User: How can a small helical protein grip a surface that mixes greasy side chains with acidic groups and exposed loop backbone? The target is 7-cyano-7-deazaguanine synthase, and the binder has 84 residues.

Target sequence: MKTIVICSGGLDSVSLAHKVAAEQELSGLLSFDYGQRHRKELDFAAACARRLGVPHQIIDIREIGRRLTGSALTDEVDVPDGHYAEETMKATVVPNRNAIMLAIAFGVAAARKADAVATAVHGGDHFIYPDCRPGFIDAFQAMQDHALDGYADVALYAPFVNVSKADIVADGARHDTPFAETWSCYKGGARHCGRCGTCVERREAFHLAGVPDPTEYDDPDFWVAATGSFVAEEVK

Starting binder: GRLTREEQERLIERLDRLIEIFEPYSEEVPFRMRVDEARAMREFLEKLDIDDPLHYRIYKSDVEFIKKAIEYMEELVEEERREQ

Predicted structure:
């Protein structure tokens, strides 16, 4: 199966790229520039493609991204510390963005005669995002089967949709994913800040998976204060 | 099999208990995220029309995911309780 992987340069999508490279025929990586607040993720995606020896294409959708304003993922919105569950997550929700990227990716797959598009969406910590849910994945596949009837057969491969972030880390470890060469932080500094929602989620995932976290954080212990007393008492 | 109304109500009750357990800690980012996710699942289940077979069939995969998510969160709670 020739598979194009949507790769943002983050933990989940780089882990997926290594999974596909090990288990299938990785055809290439596809990334989107929608005016991300922290474009360093695209550099990590490019590095991933070089490491895996596959083509990398960046699709410029910045005009579309500007019409989807109001997200902390744009350059115009700061990411506040603390209280990330309500304000930061809502500020990062861009309605229909995943659906838009998937539609473009299926068009690319059809043009390149690829057999699948792989996406690292997972609903475990992200059910609040409707276009990351299992039901959305099923409906999107059904829509594309209709849209491409007689022209192409392209599968939507979402192996993480029903698993946790910790399961993604465990899978990545089995495929020797270089976790230090991935980027998750919304703040965009030289290192992961350690305090934003994505940094805390990342740190927790390594802990729950029992996989050493190689990531350098500005505040490596914030997650312990935020989670450690509730969960760490179970861990010895 | 189709989700029964009793099963739907039971899933909502389990989510309500998890929200009650995690809410006191929701000033901390991971617990706030868990509360927000559990509320999204609860709202989804409340809106789910199990009496319409077509409506249920469209969303069956989300229901199966929610069942797994609840089990995962309950296991986290059980691990903490075993300290007692």
């Amino acid at each position: 199966m020739k598979t194009i992987v949507i790769c943002s340069g983050g933990l989940d999508s780089v882990s997926l790229a290594h999974k596909v490279a090990a288990e299938q025929e990785l055809s290439g990586l596809l990334s989107f520039d929608y005016g991300q607040r922290h474009r360093k993720e695209l550099d990590f995606a490019a590095a991933c493609a070089r490491r895996l020896g596959v083509p990398h294409q960046i699709i410029d959708i910045r005009e579309i991204g500007r019409r989807l304003t109001g997200s902390a993922l744009t350059d115009e919105v700061d990411v506040p510390d603390g209280h990330y569950a309500e304000e930061t997550m809502k500020a990062t929700v861009v309605p229909n963005r995943n659906a838009i990227m998937l539609a473009i990716a299926f068009g690319v797959a059809a043009a390149r005669k690829a057999d699948a598009v792989a996406t690292a969406v997972h609903g475990g910590d992200h059910f609040i995002y409707p276009d990351c849910r299992p039901g959305f994945i099923d409906a999107f596949q059904a829509m594309q089967d209709h849209a491409l009837d007689g022209y192409a057969d392209v599968a939507l491969y979402a192996p993480f949709v029903n698993v946790s972030k910790a399961d993604i880390v465990a899978d990545g470890a089995r495929h020797d994913t270089p976790f230090a060469e991935t980027w998750s932080c919304y703040k965009g500094g030289a290192r992961h800040c350690g305090r934003c929602g994505t940094c805390v989620e990342r740190r927790e995932a390594f802990h729950l998976a029992g996989v050493p976290d190689p990531t350098e954080y500005d505040d490596p212990d914030f997650w312990v204060a935020a989670t450690g007393s509730f969960v760490a008492e179970e861990v010895k | 099999g189709r989700l029964t109304r009793e099963e739907q109500e039971r899933l909502i009750e389990r989510l309500d208990r998890l929200i009650e357990i995690f809410e006191p800690y929701s000033e901390e980012v991971p617990f706030r995220m868990r509360v927000d996710e559990a509320r999204a699942m609860r709202e989804f289940l409340e809106k789910l029309d199990i009496d319409d077979p077509l409506h249920y069939r469209i969303y069956k995969s989300d229901v199966e995911f929610i069942k797994k998510a609840i089990e995962y969160m309950e296991e986290l709670v059980e691990e903490e309780r075993r300290e007692q």

Expert: It has to cover the nonpolar patches while giving nearby polar groups suitable partners. The starting binder uses mainly its second and third helices, which meet target F127, V200 and F230 as well as the acidic D138 and E204. Every structure and binding effect here is computed, not measured.

User: Each round is judged against the best design so far, the incumbent. I only have budget for variants that improve binding. Does E to Y at position 80 qualify?

Expert: It qualifies; predicted binding goes up sharply. In the binder's third helix, E80 touches target F230 but sits near another acid, target E233. Tyrosine keeps the F230 contact, lies against target T227 and E204, and hydrogen bonds to E204. Relief of repulsion and a better fit probably both help. Elsewhere, binder I21 reaches target F230 and binder R34 gains a salt bridge to target D125. This becomes the incumbent.

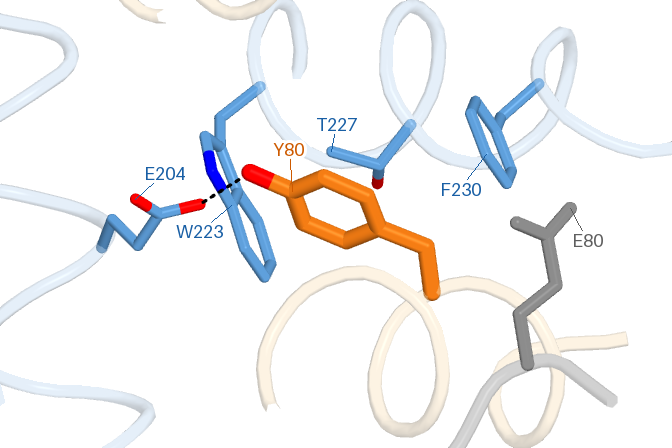
E to Y at position 80, with the old binder laid onto the new pose, the old side chain gray, the new one orange, and target E204, W223, T227 and F230 blue. Throughout, dashed lines are the polar contacts of just the one model drawn; the description keeps to bonds found in a majority of the models.

User: True or false: F to A at position 44 would boost affinity.

Expert: False; predicted affinity stays level. This second-helix position touches target F127 with either side chain, so the ring appears dispensable. The incumbent stays.

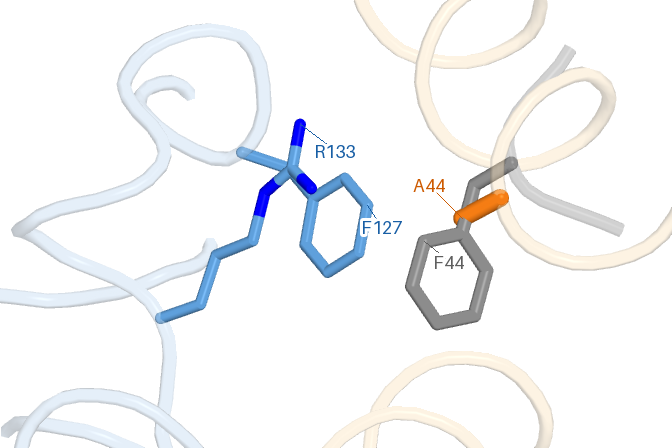
F to A at position 44, beside target F127 and R133.

User: Does Q to Y at position 84 weaken or strengthen binding?

Expert: Neither; modelled binding is steady. The binder's terminal glutamine only grazes target T227, G228, V231 and A232, and tyrosine merely brushes W223 and T227. The ring finds no firm seat, and Q84 stays.

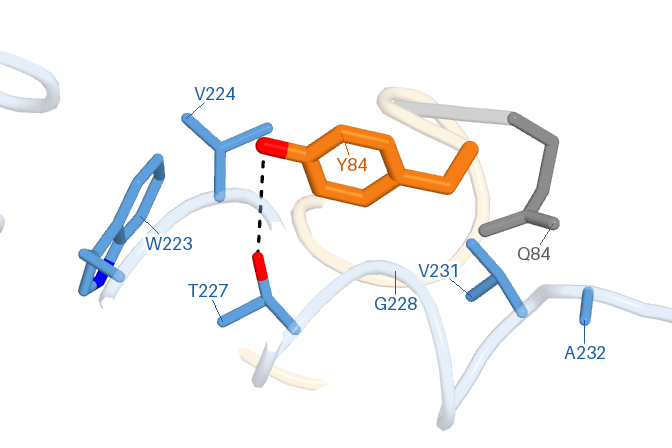
Q to Y at position 84, with target W223, T227, G228, V231 and A232.

User: Quick sanity check on F to Y at position 31: gain, loss, or wash?

Expert: A predicted wash. In the second helix, binder F31 rests against target T227 and F230. Tyrosine keeps F230 and trades T227 for A226, hydrogen bonding to its backbone. The exchange seems roughly even and is not kept.

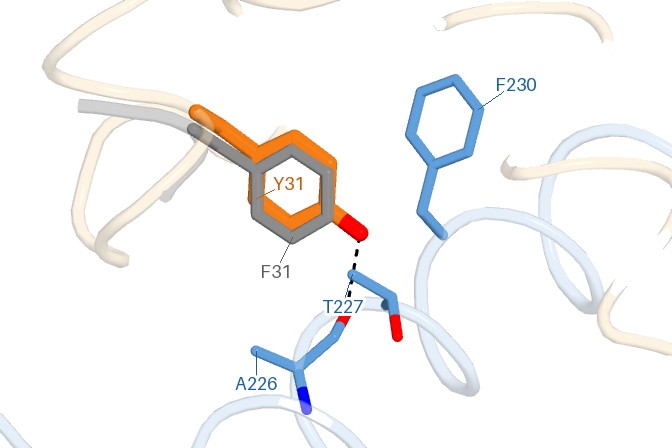
F to Y at position 31, near target A226, T227 and F230.

User: Does I to W at position 66 earn a place in my budget?

Expert: It doesn't; predicted binding falls steeply. Binder I66, in the third helix, sits against target F127. With tryptophan, the complex has no reliable modelled arrangement, so the new contacts are unknown. The large ring may crowd a snug space, but that is an inference. I66 stays.

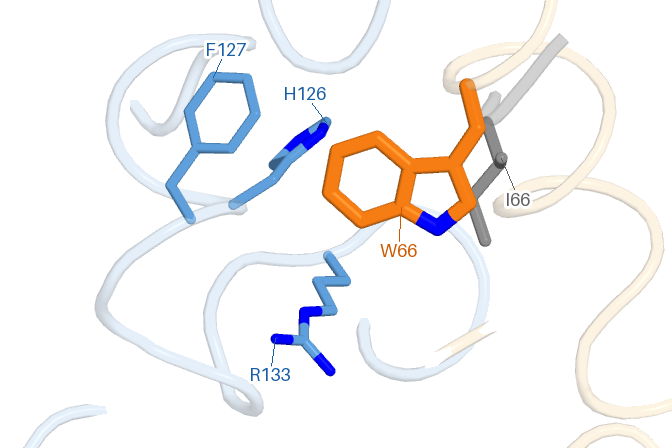
I to W at position 66, with target H126, F127 and R133.

User: True or false: P to L at position 30 would raise affinity.

Expert: True, predicted affinity goes up. Near the start of the second helix, proline touches target V200 and A226, while leucine keeps only V200. Binder R32 gains a salt bridge to target E87 and a hydrogen bond to the backbone of target G82, though binder D36 also comes near the like-charged E87. Leucine may fit better or let the helix settle differently; its own contacts don't explain the gain. The mutation is carried forward.

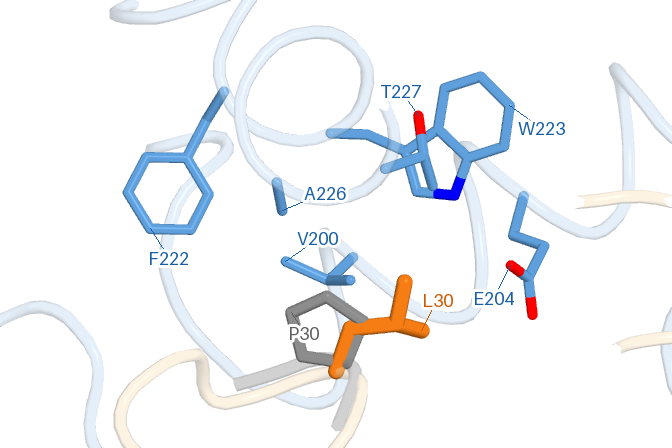
P to L at position 30, with target V200, F222, W223 and A226.

User: Does F to S at position 65 strengthen or weaken binding?

Expert: Neither, in the prediction. Binder F65, in the third helix, spreads over target G123, G124, F127, P134 and N162, and serine retains only P134. New hydrogen bonds from binder S61 and Q84 to the target backbone may compensate, although binder R32 loses its links to target G82 and E87. The incumbent keeps F65.

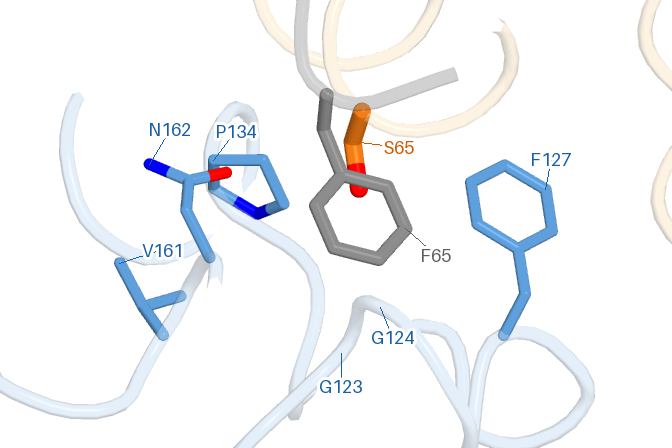
F to S at position 65, facing target G123, G124, F127, P134 and N162.

User: Y to V at position 80: gain, loss, or wash?

Expert: A predicted loss. Valine touches target F230 and V231 but gives up tyrosine's contacts with T227 and E204, including the hydrogen bond. It is probably too short to span this patch, so Y80 stays.

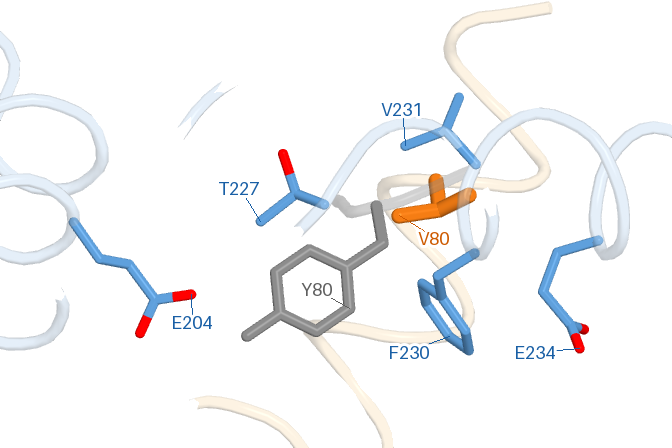
Y to V at position 80, with target E204, T227, F230 and V231.

User: Does Y to I at position 80 qualify as an improvement?

Expert: It doesn't; computed binding goes down. Isoleucine makes no lasting target contact where tyrosine reaches E204, T227 and F230. Both aliphatic replacements are uncharged, which suggests that tyrosine offers more than removal of the original acid, perhaps through its reach, ring and hydroxyl. The incumbent stands.

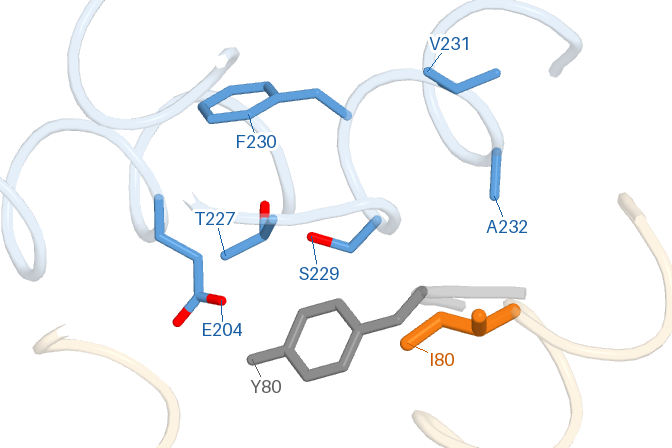
Y to I at position 80, with target E204, T227, F230 and V231.

User: True or false: Y to Q at position 72 would boost affinity.

Expert: False; expected affinity stays level. In the third helix, binder Y72 leans on target S164, which glutamine only skims. That contact seems to contribute little, and the mutation is set aside.

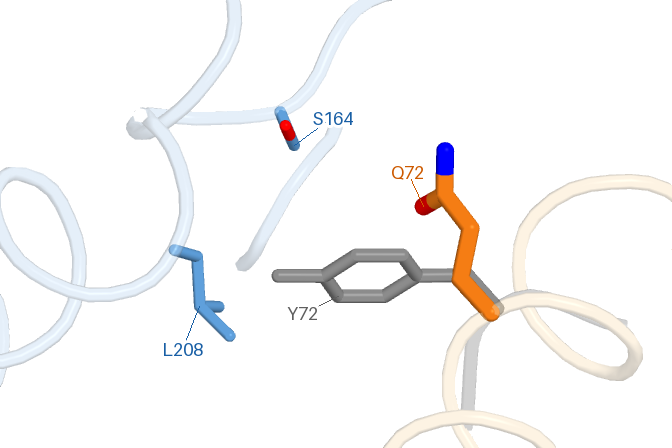
Y to Q at position 72, near target S164 and L208.

User: Together, do S to A at position 26 and E to N at position 28 weaken or strengthen binding?

Expert: They strengthen predicted binding. Both lie in the loop before the binder's second helix. S26 has no stable target partner, and alanine just brushes target Y84. Position 28 moves from target A226 to F222, and binder L30 gains target W223. Binder R32 loses its links to target G82 and E87, while binder D36 moves clear of that acid. The loop may sit better against the aromatic patch, but neither mutation can be credited alone. Both enter the incumbent.

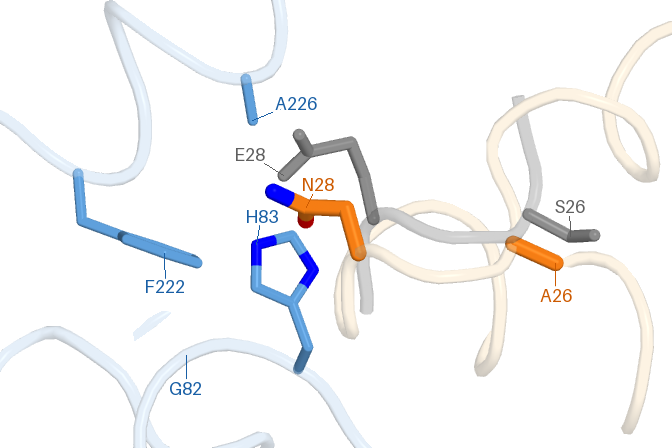
S to A at position 26 and E to N at position 28, with target G82, H83, F222 and A226.

User: Quick check on E to K at position 83: gain, loss, or wash?

Expert: A wash, as modelled. Near the end of the third helix, binder E83 hydrogen bonds to target H207, whereas lysine lies against target T227. The charge reversal seems to swap comparable contacts, and E83 stays.

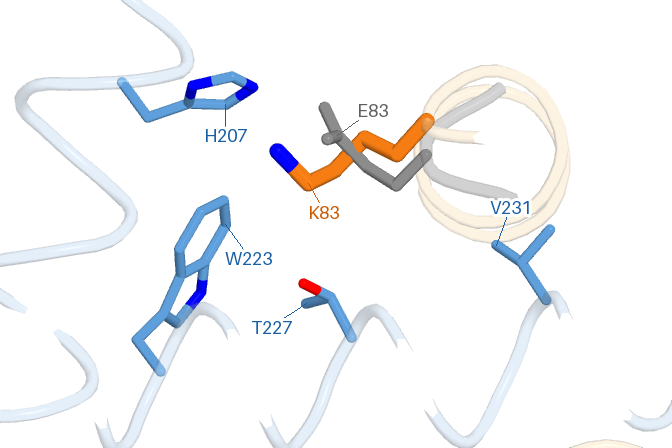
E to K at position 83, near target H207, W223, T227 and V231.

User: Is I to W at position 21, paired with L to K at position 76, worth my budget?

Expert: It isn't; predicted binding drops sharply. Binder I21, in the first helix, rests on target F230, which tryptophan hardly reaches. In the third helix, L76 gives up its nonpolar contact with target L208 as lysine forms a salt bridge to target E204. Binder N28 and L30 also lose target F222 and W223, respectively. The salt bridge apparently cannot repay the disturbed packing, though the blame can't be divided between the mutations. Neither is kept.

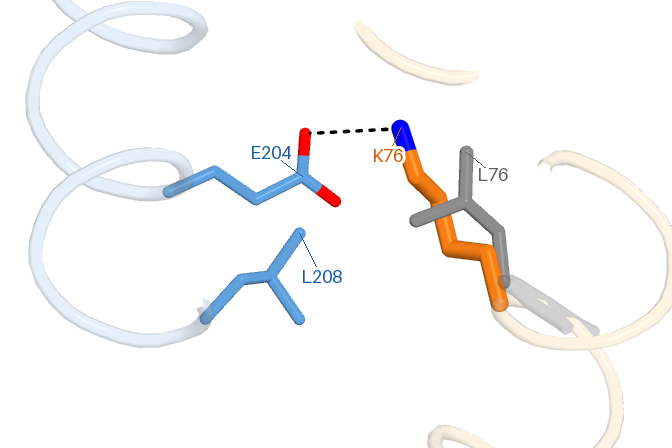
L to K at position 76, with target E204 and L208.

User: True or false: Y to A at position 25 would increase affinity.

Expert: False; computed affinity holds level. Binder Y25, in the loop, touches target F230 and V231 and hydrogen bonds to the V231 backbone, while alanine only grazes F230. The contacts don't explain why that loss is tolerated. The incumbent is unchanged.

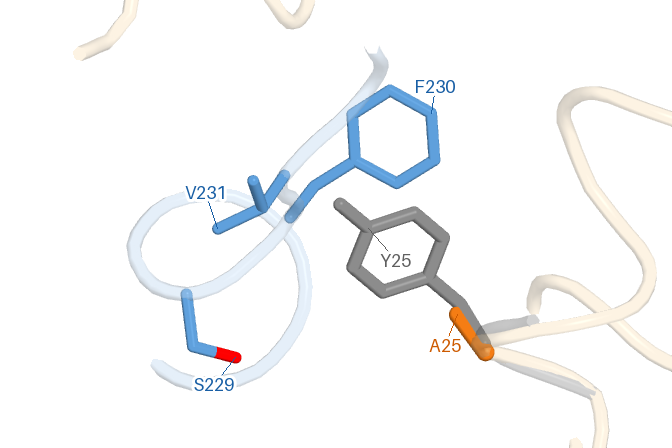
Y to A at position 25, beside target S229, F230 and V231.

User: Does I to L at position 58 weaken or strengthen binding?

Expert: Neither; it's predicted to be steady. Binder I58, in the third helix, has no persistent target contact, and leucine scarcely meets target G135. A conservative swap at the margin plausibly changes little, and I58 stays.

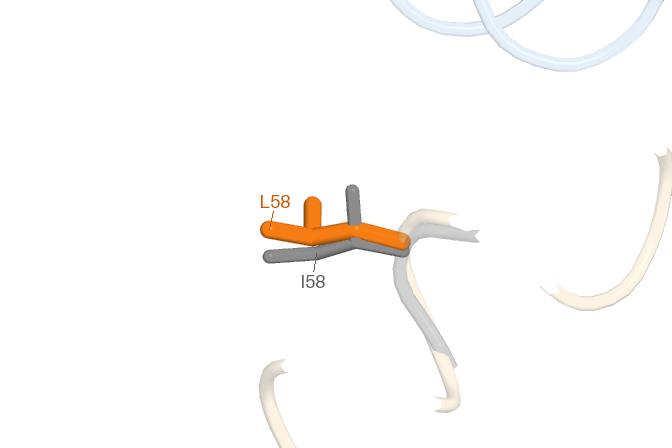
I to L at position 58, with no target residue close enough to be drawn.

User: And Y to W at position 25: gain, loss, or wash?

Expert: A predicted wash. Tryptophan preserves tyrosine's contacts with target F230 and V231, including the backbone hydrogen bond, and adds S229. Since alanine also fares about the same, size seems to matter little at this loop position. Y25 stays.

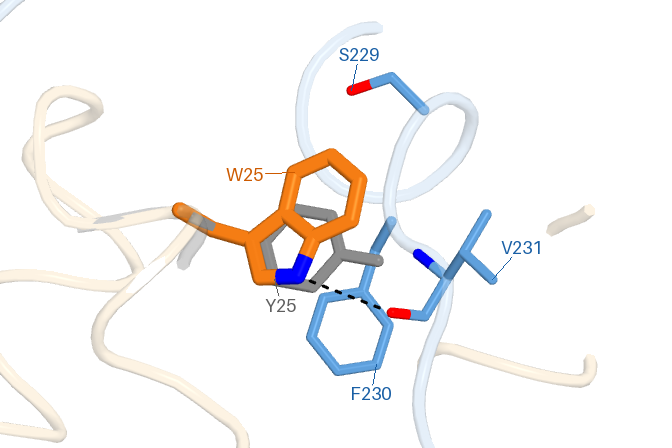
Y to W at position 25, beside target S229, F230 and V231.

User: Does R to F at position 34, with E to R at position 83, qualify for the budget?

Expert: It doesn't; modelled binding goes down. Binder R34, in the second helix, forms salt bridges with target D125 and E204, whereas phenylalanine only brushes E204. Position 83 exchanges its hydrogen bond to target H207 for contact with target W223. Losing the salt bridges is the likelier cause, since lysine is tolerated at 83, but neither mutation is tested alone. The incumbent stands.

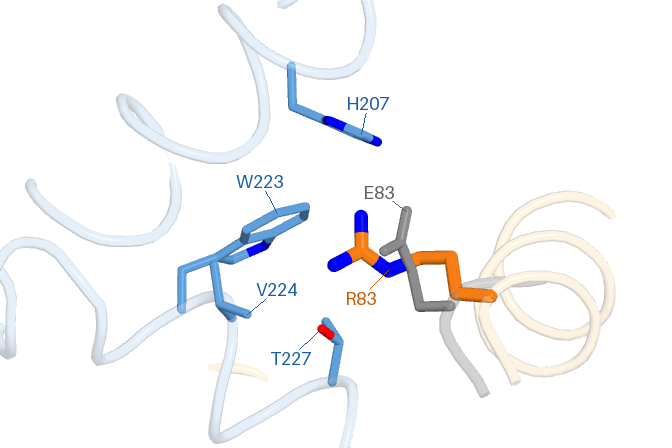
E to R at position 83, with target H207, W223, V224 and T227.

User: True or false: E to A at position 37 plus F to Y at position 65 would boost affinity.

Expert: False; predicted affinity stays level. In the second helix, binder E37 hydrogen bonds to the backbone of target H126, F127 and I128, while alanine retains only a contact with target D125. Tyrosine at binder position 65 keeps most of phenylalanine's contacts and hydrogen bonds to the backbone of target G124. The effects may cancel, or both may be small. Neither mutation is kept.

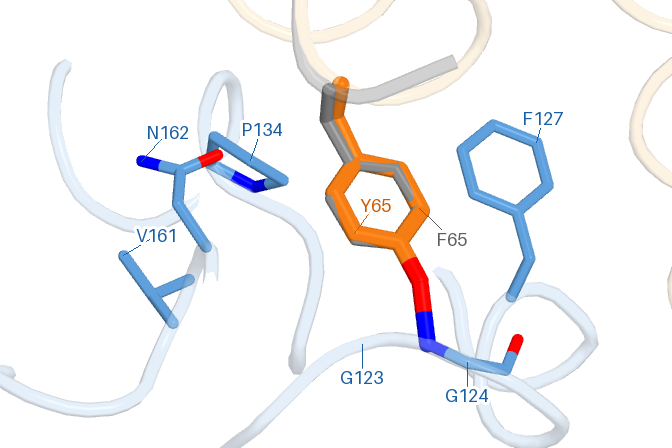
F to Y at position 65, facing target G123, G124, F127, P134 and N162.

User: Which design comes out best overall?

Expert: The one carrying E to Y at position 80, P to L at position 30, S to A at position 26 and E to N at position 28. Its predicted binding is far better than the start's, and its interface is modelled with confidence.

Final binder: GRLTREEQERLIERLDRLIEIFEPYAENVLFRMRVDEARAMREFLEKLDIDDPLHYRIYKSDVEFIKKAIEYMEELVEEYRREQ

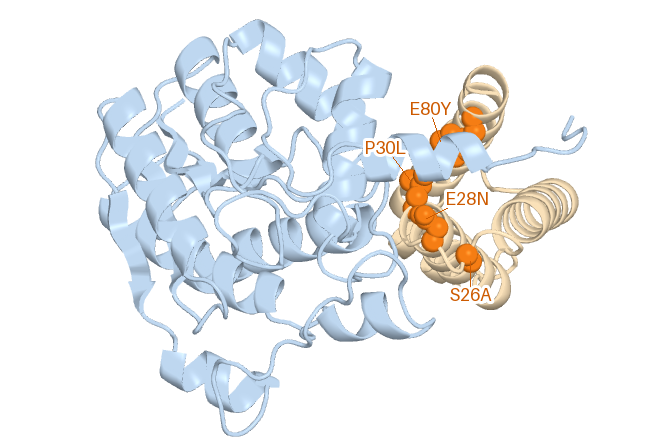
The whole final complex, with the target pale blue, the binder pale orange and the side chains that differ from the start as orange spheres.

User: So what does this target want from a binder?

Expert: The predictions most clearly favor tyrosine at binder position 80, spanning target T227 and F230 while hydrogen bonding to E204. They prefer leucine to proline at 30, against target V200 and W223, and favor alanine at 26 together with asparagine at 28. Paired mutations suggest, less firmly, keeping arginine at 34 for target D125 and E204, and medium-sized nonpolar side chains at 21 and 76 for target F230 and L208. Isoleucine suits position 66, beside target F127.

They argue against glutamate, valine or isoleucine at binder position 80, tryptophan at 66, tryptophan at 21 combined with lysine at 76, and phenylalanine at 34 combined with arginine at 83. Positions 25, 44 and 65 tolerate much smaller side chains despite touching the target, so a contact alone doesn't show that a residue is needed. Overall, the predictions favor well-fitted cover for the nonpolar patches with polar partners for the neighboring acids, and give little reward for added bulk alone.